Scientist: The site on this iron-sulfur cluster assembly accessory protein mixes greasy side chains with lysines and polar loop backbone. How does an antibody Fv satisfy both kinds of chemistry?

The target is: MKNTAKLLHLKCHQNYIGIFLTSTAYTRLLKINENNIDKKFIYLSLKKSGCLGHKYYITLFKKINNSILFFNKQIDIYIEQKNIFLIDGIIIDYEVQPFHNKFKYYNKNIQHVCGCGESFNIKNIQEK

The starting binder is: VH: QVQLVQSGAEVKKPGSSVKVSCRASGGSIKNYIISWVRQAPGQGLEWMGGIFALVDFAHYAQKFQGRVTITADASTSTAYMELSSLRSEDTAVYYCARGPGFLYFGSGDDVGGFDYWGQGTLVTVSS VL: AIRMTQSPSSVSASVGDRVTITCRASQSIDNELAWYQQKPGKAPKLLIYSASSLQSGVPSRFSGSGSGTDFTLTISSLQPEDFATYYCQQLLGLTYTFGPGTKVDIK

The predicted pose of the binder on its target:
Amino acid sequence: MKNTAKLLHLKCHQNYIGIFLTSTAYTRLLKINENNIDKKFIYLSLKKSGCLGHKYYITLFKKINNSILFFNKQIDIYIEQKNIFLIDGIIIDYEVQPFHNKFKYYNKNIQHVCGCGESFNIKNIQEK
Amino acid sequence: QVQLVQSGAEVKKPGSSVKVSCRASGGSIKNYIISWVRQAPGQGLEWMGGIFALVDFAHYAQKFQGRVTITADASTSTAYMELSSLRSEDTAVYYCARGPGFLYFGSGDDVGGFDYWGQGTLVTVSS
Amino acid sequence: AIRMTQSPSSVSASVGDRVTITCRASQSIDNELAWYQQKPGKAPKLLIYSASSLQSGVPSRFSGSGSGTDFTLTISSLQPEDFATYYCQQLLGLTYTFGPGTKVDIK
């Protein structure tokens, strides 16, 4: 049974909002899980960007201490605790392009800092 | 039964702004995307954008980026669409619509389309 | 952005006819497609979602098929109340694009 055009909710045991996936992102993550023969864990993380600032990325990695789990019946995504304020409530899409496929990330609390649309400045995200 | 009730018709001058409301009754909007769709006289349906109120995330069609602002107030189950710098070609009926929902969260009601629509709001921009 | 086309732009048919409307996406959208019926002065009504799933309360003479880029709405036996304009809509990702519409007139 295929999912319809819905946002799929990954929830957390702690009192966080969650991670939301489009059906294309969900399908891509399921494929990553199917190919995960080394029993690694899916992490959503931040790294420095060549466009100045930071960007989100998804990787397979060994379990890290102080990780927070977001899950549904089929997908587990781990987050390092230090990154939670930049990730909770994020929407993740998977954009299919003729030459390049990539994950896209949407969070109201970030401010993009270059023309690529993936890099952002994090210094003001903690303000509420 | 979910109902979407929109604010009444408006007549506007070119260069002004309009803000149309869409209130849900019989259910919360926070677990759904609420979209705005317009239809100029004799023309087709045009998706303008939508909002996921739970995380206060709005996404817009490229054509309207910069002129449209979509917001929501989950406590009153109301979504808003504001269109600025109005022109005569913005004369249209503006609809709000619910969908899609969340598969994991709302499994029994998870349809892959816009299942409930507001009655429409006519906005007339007269020169 | 994903562009949607429909054909024909209009069709005239008699009560009892089989009517077929096609919709094409500029890239694969899997089965993330819905069909709507709209009568003059009224909001659109959801007929089909996920390319082929019939919405509750919609008569069984309506059916949808297709996947990827090519989709079809079929009315197996046209009724007088089916005089309307029909729109397809892609719902892949976060952008929800409508097709231009197909007007079905009763002869």

Colleague: Nothing here has been made or assayed, so every structure and outcome is a prediction. Numbering runs sequentially along each chain. Binder residues carry VH or VL, and the rest are the target's. Each variant is compared with the template, the best design so far.

Scientist: VL Leu92, in CDR-L3, rests against Thr24. Is it true that editing Leu92 to Ser gives poorer binding?

Colleague: Yes, predicted binding is far poorer, and the template stays. No reliable pose emerges. Serine probably lacks the nonpolar bulk to cover Thr24 or support its own loop.

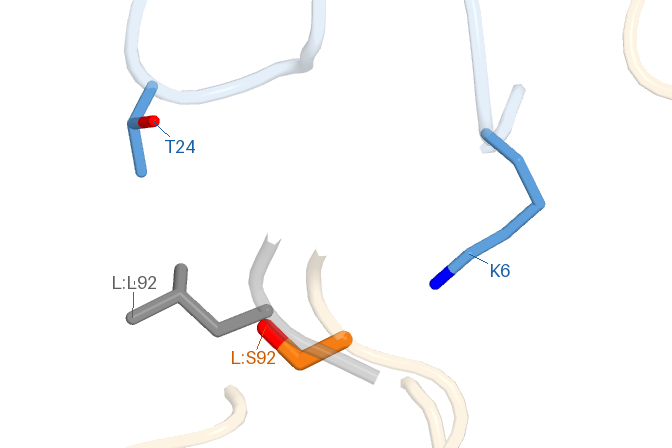
VL Leu92 to Ser near target Lys6 and Thr24, with the old side chain gray, the new orange and the target blue. Only one of the repeated predictions is pictured each time, with dashes for its possible hydrogen bonds; the text goes by what most predictions agree on, which may be fewer bonds.

Scientist: Take VH Leu103 to Lys, VH Ser107 to Gly and VL Asp30 to Trp. Leu103 lies against Lys6, and the others have no steady contact. Is binding unchanged?

Colleague: No, predicted binding goes up, and this becomes the template. VL Trp30 covers Ser23, Thr24 and Thr27, while VH Lys103 only grazes Ala5 and Leu7, and VH Gly107 stays clear. VH His59 also meets Tyr106. A broad ring on that helix is a plausible cause, though the edits aren't separated.

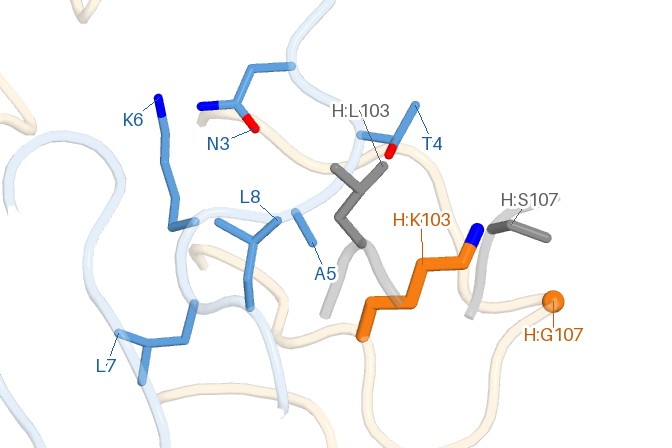
VH Leu103 to Lys and Ser107 to Gly, with target Asn3 through Leu8.

Scientist: VH Phe57 packs against Ile91 and Tyr106. VL Glu32 forms a salt bridge with Lys6 and a hydrogen bond with Ser23. Is binding impaired by Phe57 to Met with Glu32 to Pro?

Colleague: Yes, severely in the prediction, so both are dropped. The variant has no dependable pose. Proline cannot replace those polar bonds, and methionine lacks a flat aromatic face; either could be responsible.

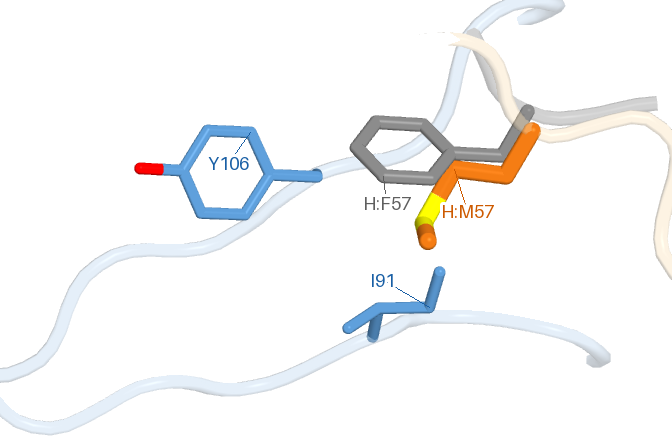
VH Phe57 to Met, overlaid on the template's pose, with target Ile91 and Tyr106.

Scientist: Neither VH Ile33 nor VH Phe105 touches the template's target steadily. Does Ile33 to Leu with Phe105 to Asn weaken or strengthen the grip?

Colleague: It strengthens the modelled grip, and both carry forward. VH Asn105 reaches Lys73, though VH Leu33 makes no steady contact. VH Gly101 gains a backbone hydrogen bond with Leu7, VH Phe52 trades Phe20 for Lys6, and VH His59 leaves Tyr106. The loops may simply seat better.

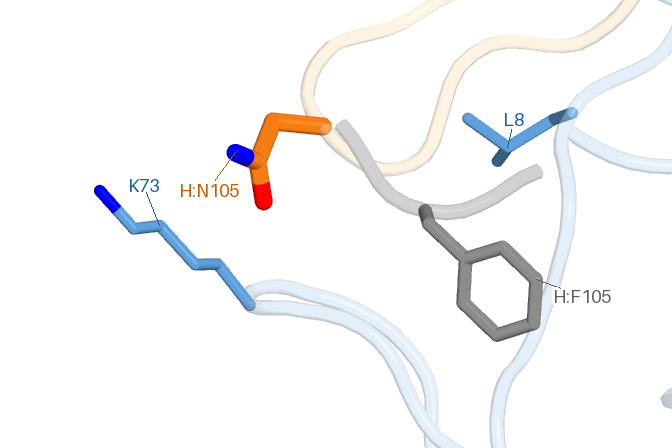
VH Phe105 to Asn, the old binder overlaid on the new pose, with target Leu8 and Lys73.

Scientist: Consider VH Val55 to Ile, VH Val111 to Lys and VL Ser53 to Gly. Val55 sits on Phe20 and Gly89, Val111 brushes Thr4 and Ala5, and Ser53 has no steady partner. Does this variant bind more poorly?

Colleague: Yes, far more poorly by prediction, so the template stands. VH Ile55 meets Phe20 and Ile91, VH Lys111 skims Thr4, and VL Gly53 remains unengaged. VH Asp110 loses its backbone hydrogen bond with Ala5, suggesting a disturbed CDR-H3.

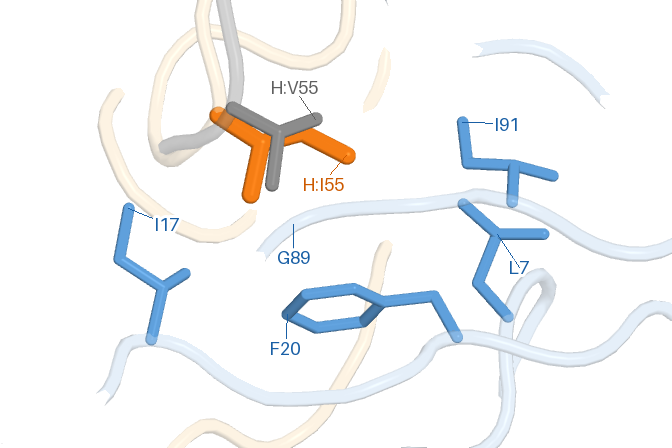
VH Val55 to Ile, with target Phe20, Gly89 and Ile91.

Scientist: In CDR-H2, VH Phe52 contacts Lys6 and Leu7, while VH Ala53 has no steady contact. Does Phe52 to Trp with Ala53 to Pro leave binding unchanged?

Colleague: No, computed binding rises, and both join the template. VH Trp52 keeps those partners and adds Ile91. The larger ring may fill more of the hydrophobic patch, while VH Pro53, still off the target, may stiffen the loop.

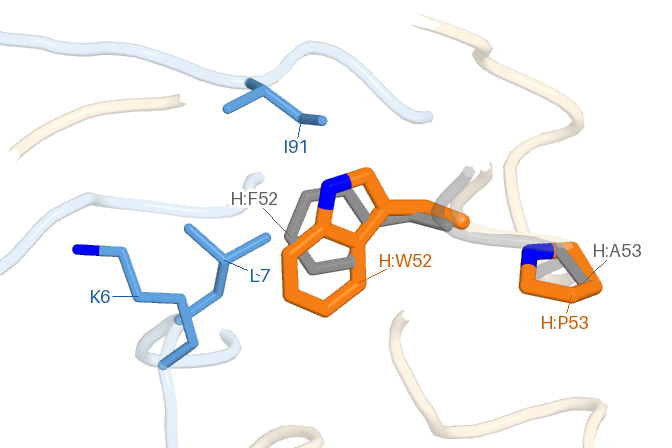
VH Phe52 to Trp and Ala53 to Pro, with target Lys6, Leu7 and Ile91.

Scientist: VH Val55 still meets Phe20 and Gly89, and VL Leu94 touches Thr22, Ile91 and Tyr106. Is binding impaired by Val55 to Tyr with Leu94 to Asn?

Colleague: Yes, predicted binding falls sharply, and neither is kept. The pose is uncertain. Tyrosine may crowd its space, or asparagine may suit the greasy patch poorly.

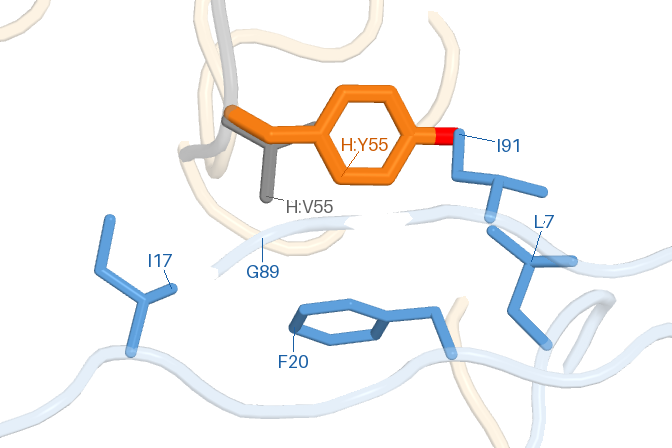
VH Val55 to Tyr, overlaid on the template's pose, with target Phe20, Gly89 and Ile91.

Scientist: VH Gly108, in CDR-H3, just brushes Ser23 and Tyr26. Does Gly108 to Leu weaken or strengthen the grip?

Colleague: It is predicted to strengthen it, and enters the template. The leucine nestles among Ala5, Lys6, Leu7, Leu8, Thr22 and Ser23, apparently filling space that glycine leaves empty. As the only edit, it earns the credit.

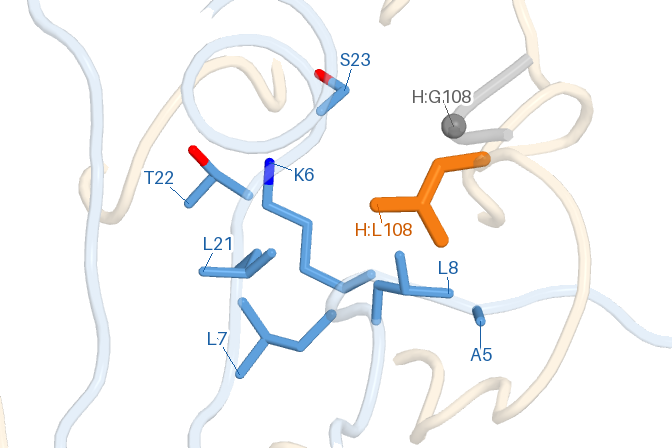
VH Gly108 to Leu, with target Ala5 through Leu8, Thr22 and Ser23.

Scientist: VH Lys103 now makes backbone hydrogen bonds with Leu7 and His9. Is binding poorer with Lys103 to Phe, plus VH Val55 to Asn beside Phe20 and Gly89?

Colleague: Yes, expected binding is poorer, and both are discarded. VH Asn55 touches Phe20 and Ile91 and hydrogen-bonds to the Gly89 backbone. VH Phe103 keeps its backbone bonds and adds Asn3 and Ala5. But VH Leu108 loses Lys6, Leu7 and Leu8, which may outweigh those gains.

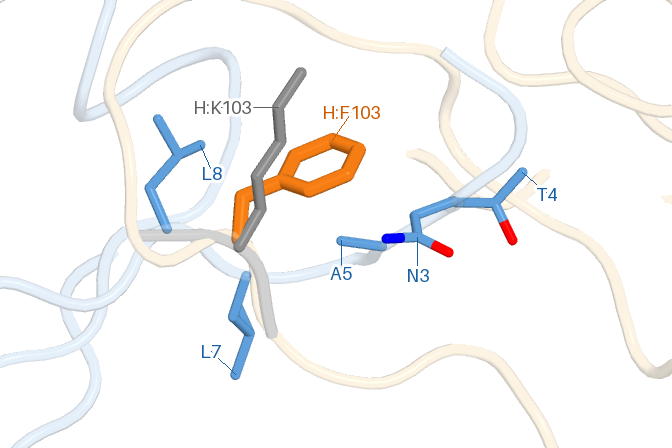
VH Lys103 to Phe, with target Asn3, Ala5 and Leu7.

Scientist: Next are VH Tyr104 to Ser, VH Gly112 to Val and VL Trp30 to Met. Tyr104 lies on Lys11, Phe71 and Asn72, with a backbone hydrogen bond to Asn72. Gly112 grazes Thr4 and Ala5, and Trp30 covers Ser23, Thr24 and Thr27. Is binding unchanged?

Colleague: No, modelled binding drops steeply, so the template holds. VH Ser104 and VL Met30 make only glancing contact, and VH Val112 nothing steady. VH Trp52 also loses Lys6 and Ile91, and VH Leu54 loses Ile17. Removing both broad rings probably loosens the fit.

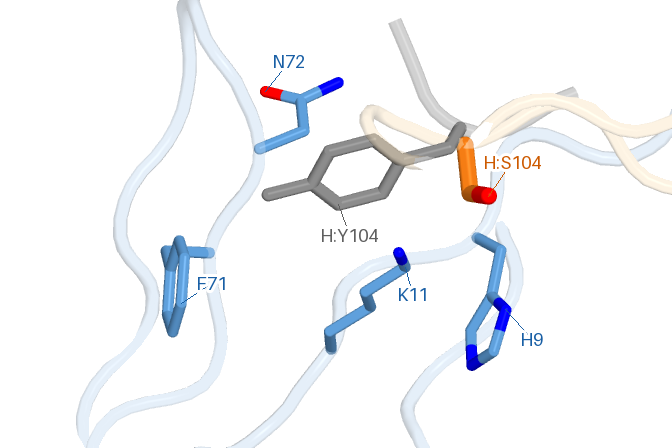
VH Tyr104 to Ser, with target His9, Lys11, Phe71 and Asn72.

Scientist: VH Gly106 hydrogen-bonds through its backbone to Gln74, and VL Glu32 still holds Lys6 and Ser23. Is binding impaired by Gly106 to Leu with Glu32 to His?

Colleague: Yes, greatly in the prediction, and neither survives. No convincing pose appears. Histidine gives up the negative charge facing Lys6, and leucine may not fit a turn that suits glycine.

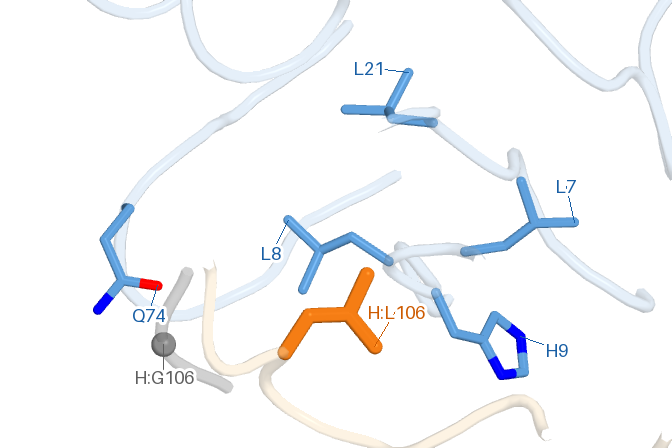
VH Gly106 to Leu, overlaid on the template's pose, with target Leu8, His9 and Gln74.

Scientist: VH Asp56 leans on Lys108, and VL Leu94 on Ile91 and Tyr106. Does Asp56 to Phe with Leu94 to Ile weaken or strengthen the grip?

Colleague: Neither; the computed grip is about the same, and the template is retained. VH Phe56 still meets Lys108, while VL Ile94 keeps only Tyr106. The acid seems dispensable here, unless the edits offset each other.

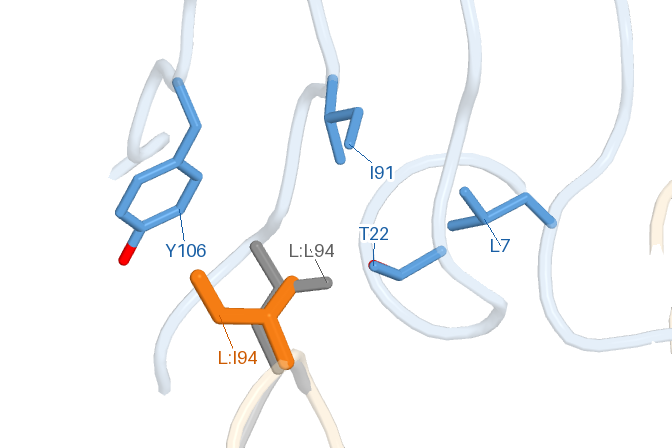
VL Leu94 to Ile, with target Ile91 and Tyr106.

Scientist: VH Asp110 shares a backbone hydrogen bond with Ala5. Is binding poorer with Asp110 to Leu, plus VH Asp56 to Leu beside Lys108?

Colleague: Yes, predicted binding is much poorer, with no trustworthy pose, so both are set aside. Since VH position 56 tolerates phenylalanine, I suspect VH Asp110, whose side chain may shape the loop. Its backbone contact alone doesn't explain this.

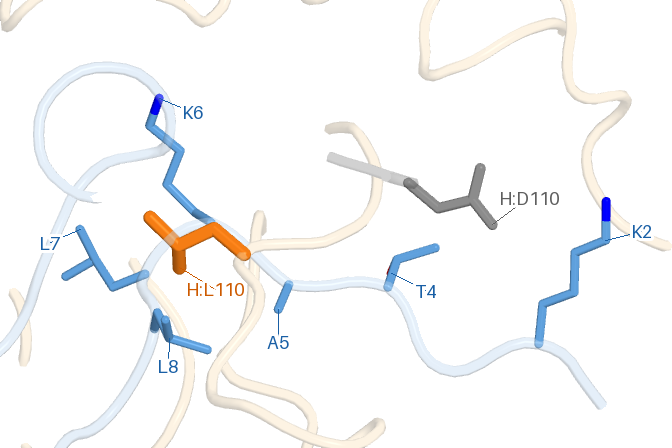
VH Asp110 to Leu, overlaid on the template's pose, with target Lys2, Ala5 and Lys6.

Scientist: VH Asn105 touches Lys73, and VH Leu108 sits among Ala5 through Leu8, Thr22 and Ser23. Does Asn105 to Asp with Leu108 to Phe leave binding unchanged?

Colleague: Yes, essentially unchanged by prediction, so neither is adopted. VH Asp105 forms a salt bridge with Lys73, and VH Phe108 swaps Ala5 for Tyr26. An exposed salt bridge may gain little over contact with water, and either hydrophobic side chain seems to fill the space.

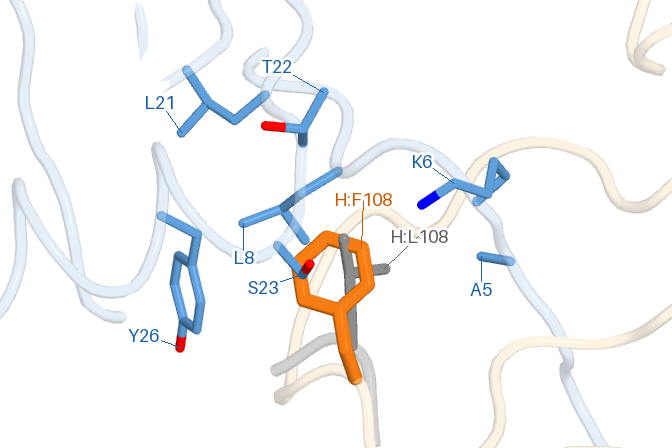
VH Asn105 to Asp is not the focus here; shown is VH Leu108 to Phe, with target Ala5, Lys6, Ser23 and Tyr26.

Scientist: Which design comes out best?

Colleague: The template carrying VH Leu33, Trp52, Pro53, Lys103, Asn105, Gly107 and Leu108, with VL Trp30. It is predicted to bind far better than the start, with a confidently modelled interface.

Its sequence is: VH: QVQLVQSGAEVKKPGSSVKVSCRASGGSIKNYLISWVRQAPGQGLEWMGGIWPLVDFAHYAQKFQGRVTITADASTSTAYMELSSLRSEDTAVYYCARGPGFKYNGGLDDVGGFDYWGQGTLVTVSS VL: AIRMTQSPSSVSASVGDRVTITCRASQSIWNELAWYQQKPGKAPKLLIYSASSLQSGVPSRFSGSGSGTDFTLTISSLQPEDFATYYCQQLLGLTYTFGPGTKVDIK

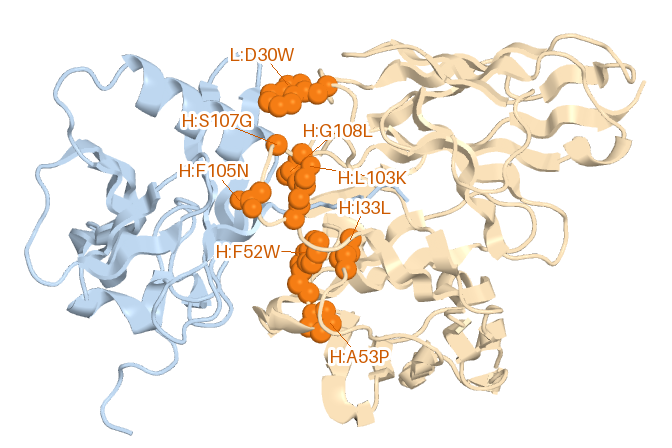
The whole final complex, with the target pale blue, the binder pale orange and the changed side chains as orange spheres.

Scientist: So what does this target want?

Colleague: The predictions favor CDR-H3 backbone pairing along Ala5 to His9, a sizeable hydrophobic residue at VH 108, and leucine over serine at VL 92. The other preferences come from combined edits and are less certain: aromatics at VH 52 and 57 against Ile91, at VH 104 against Phe71, and at VL 30 on the helix; VL Glu32 facing Lys6; and a nonpolar VL 94. They favor keeping VH Val55, Gly106 and Asp110. Avoid stripping those rings or trading established packing for an extra polar bond.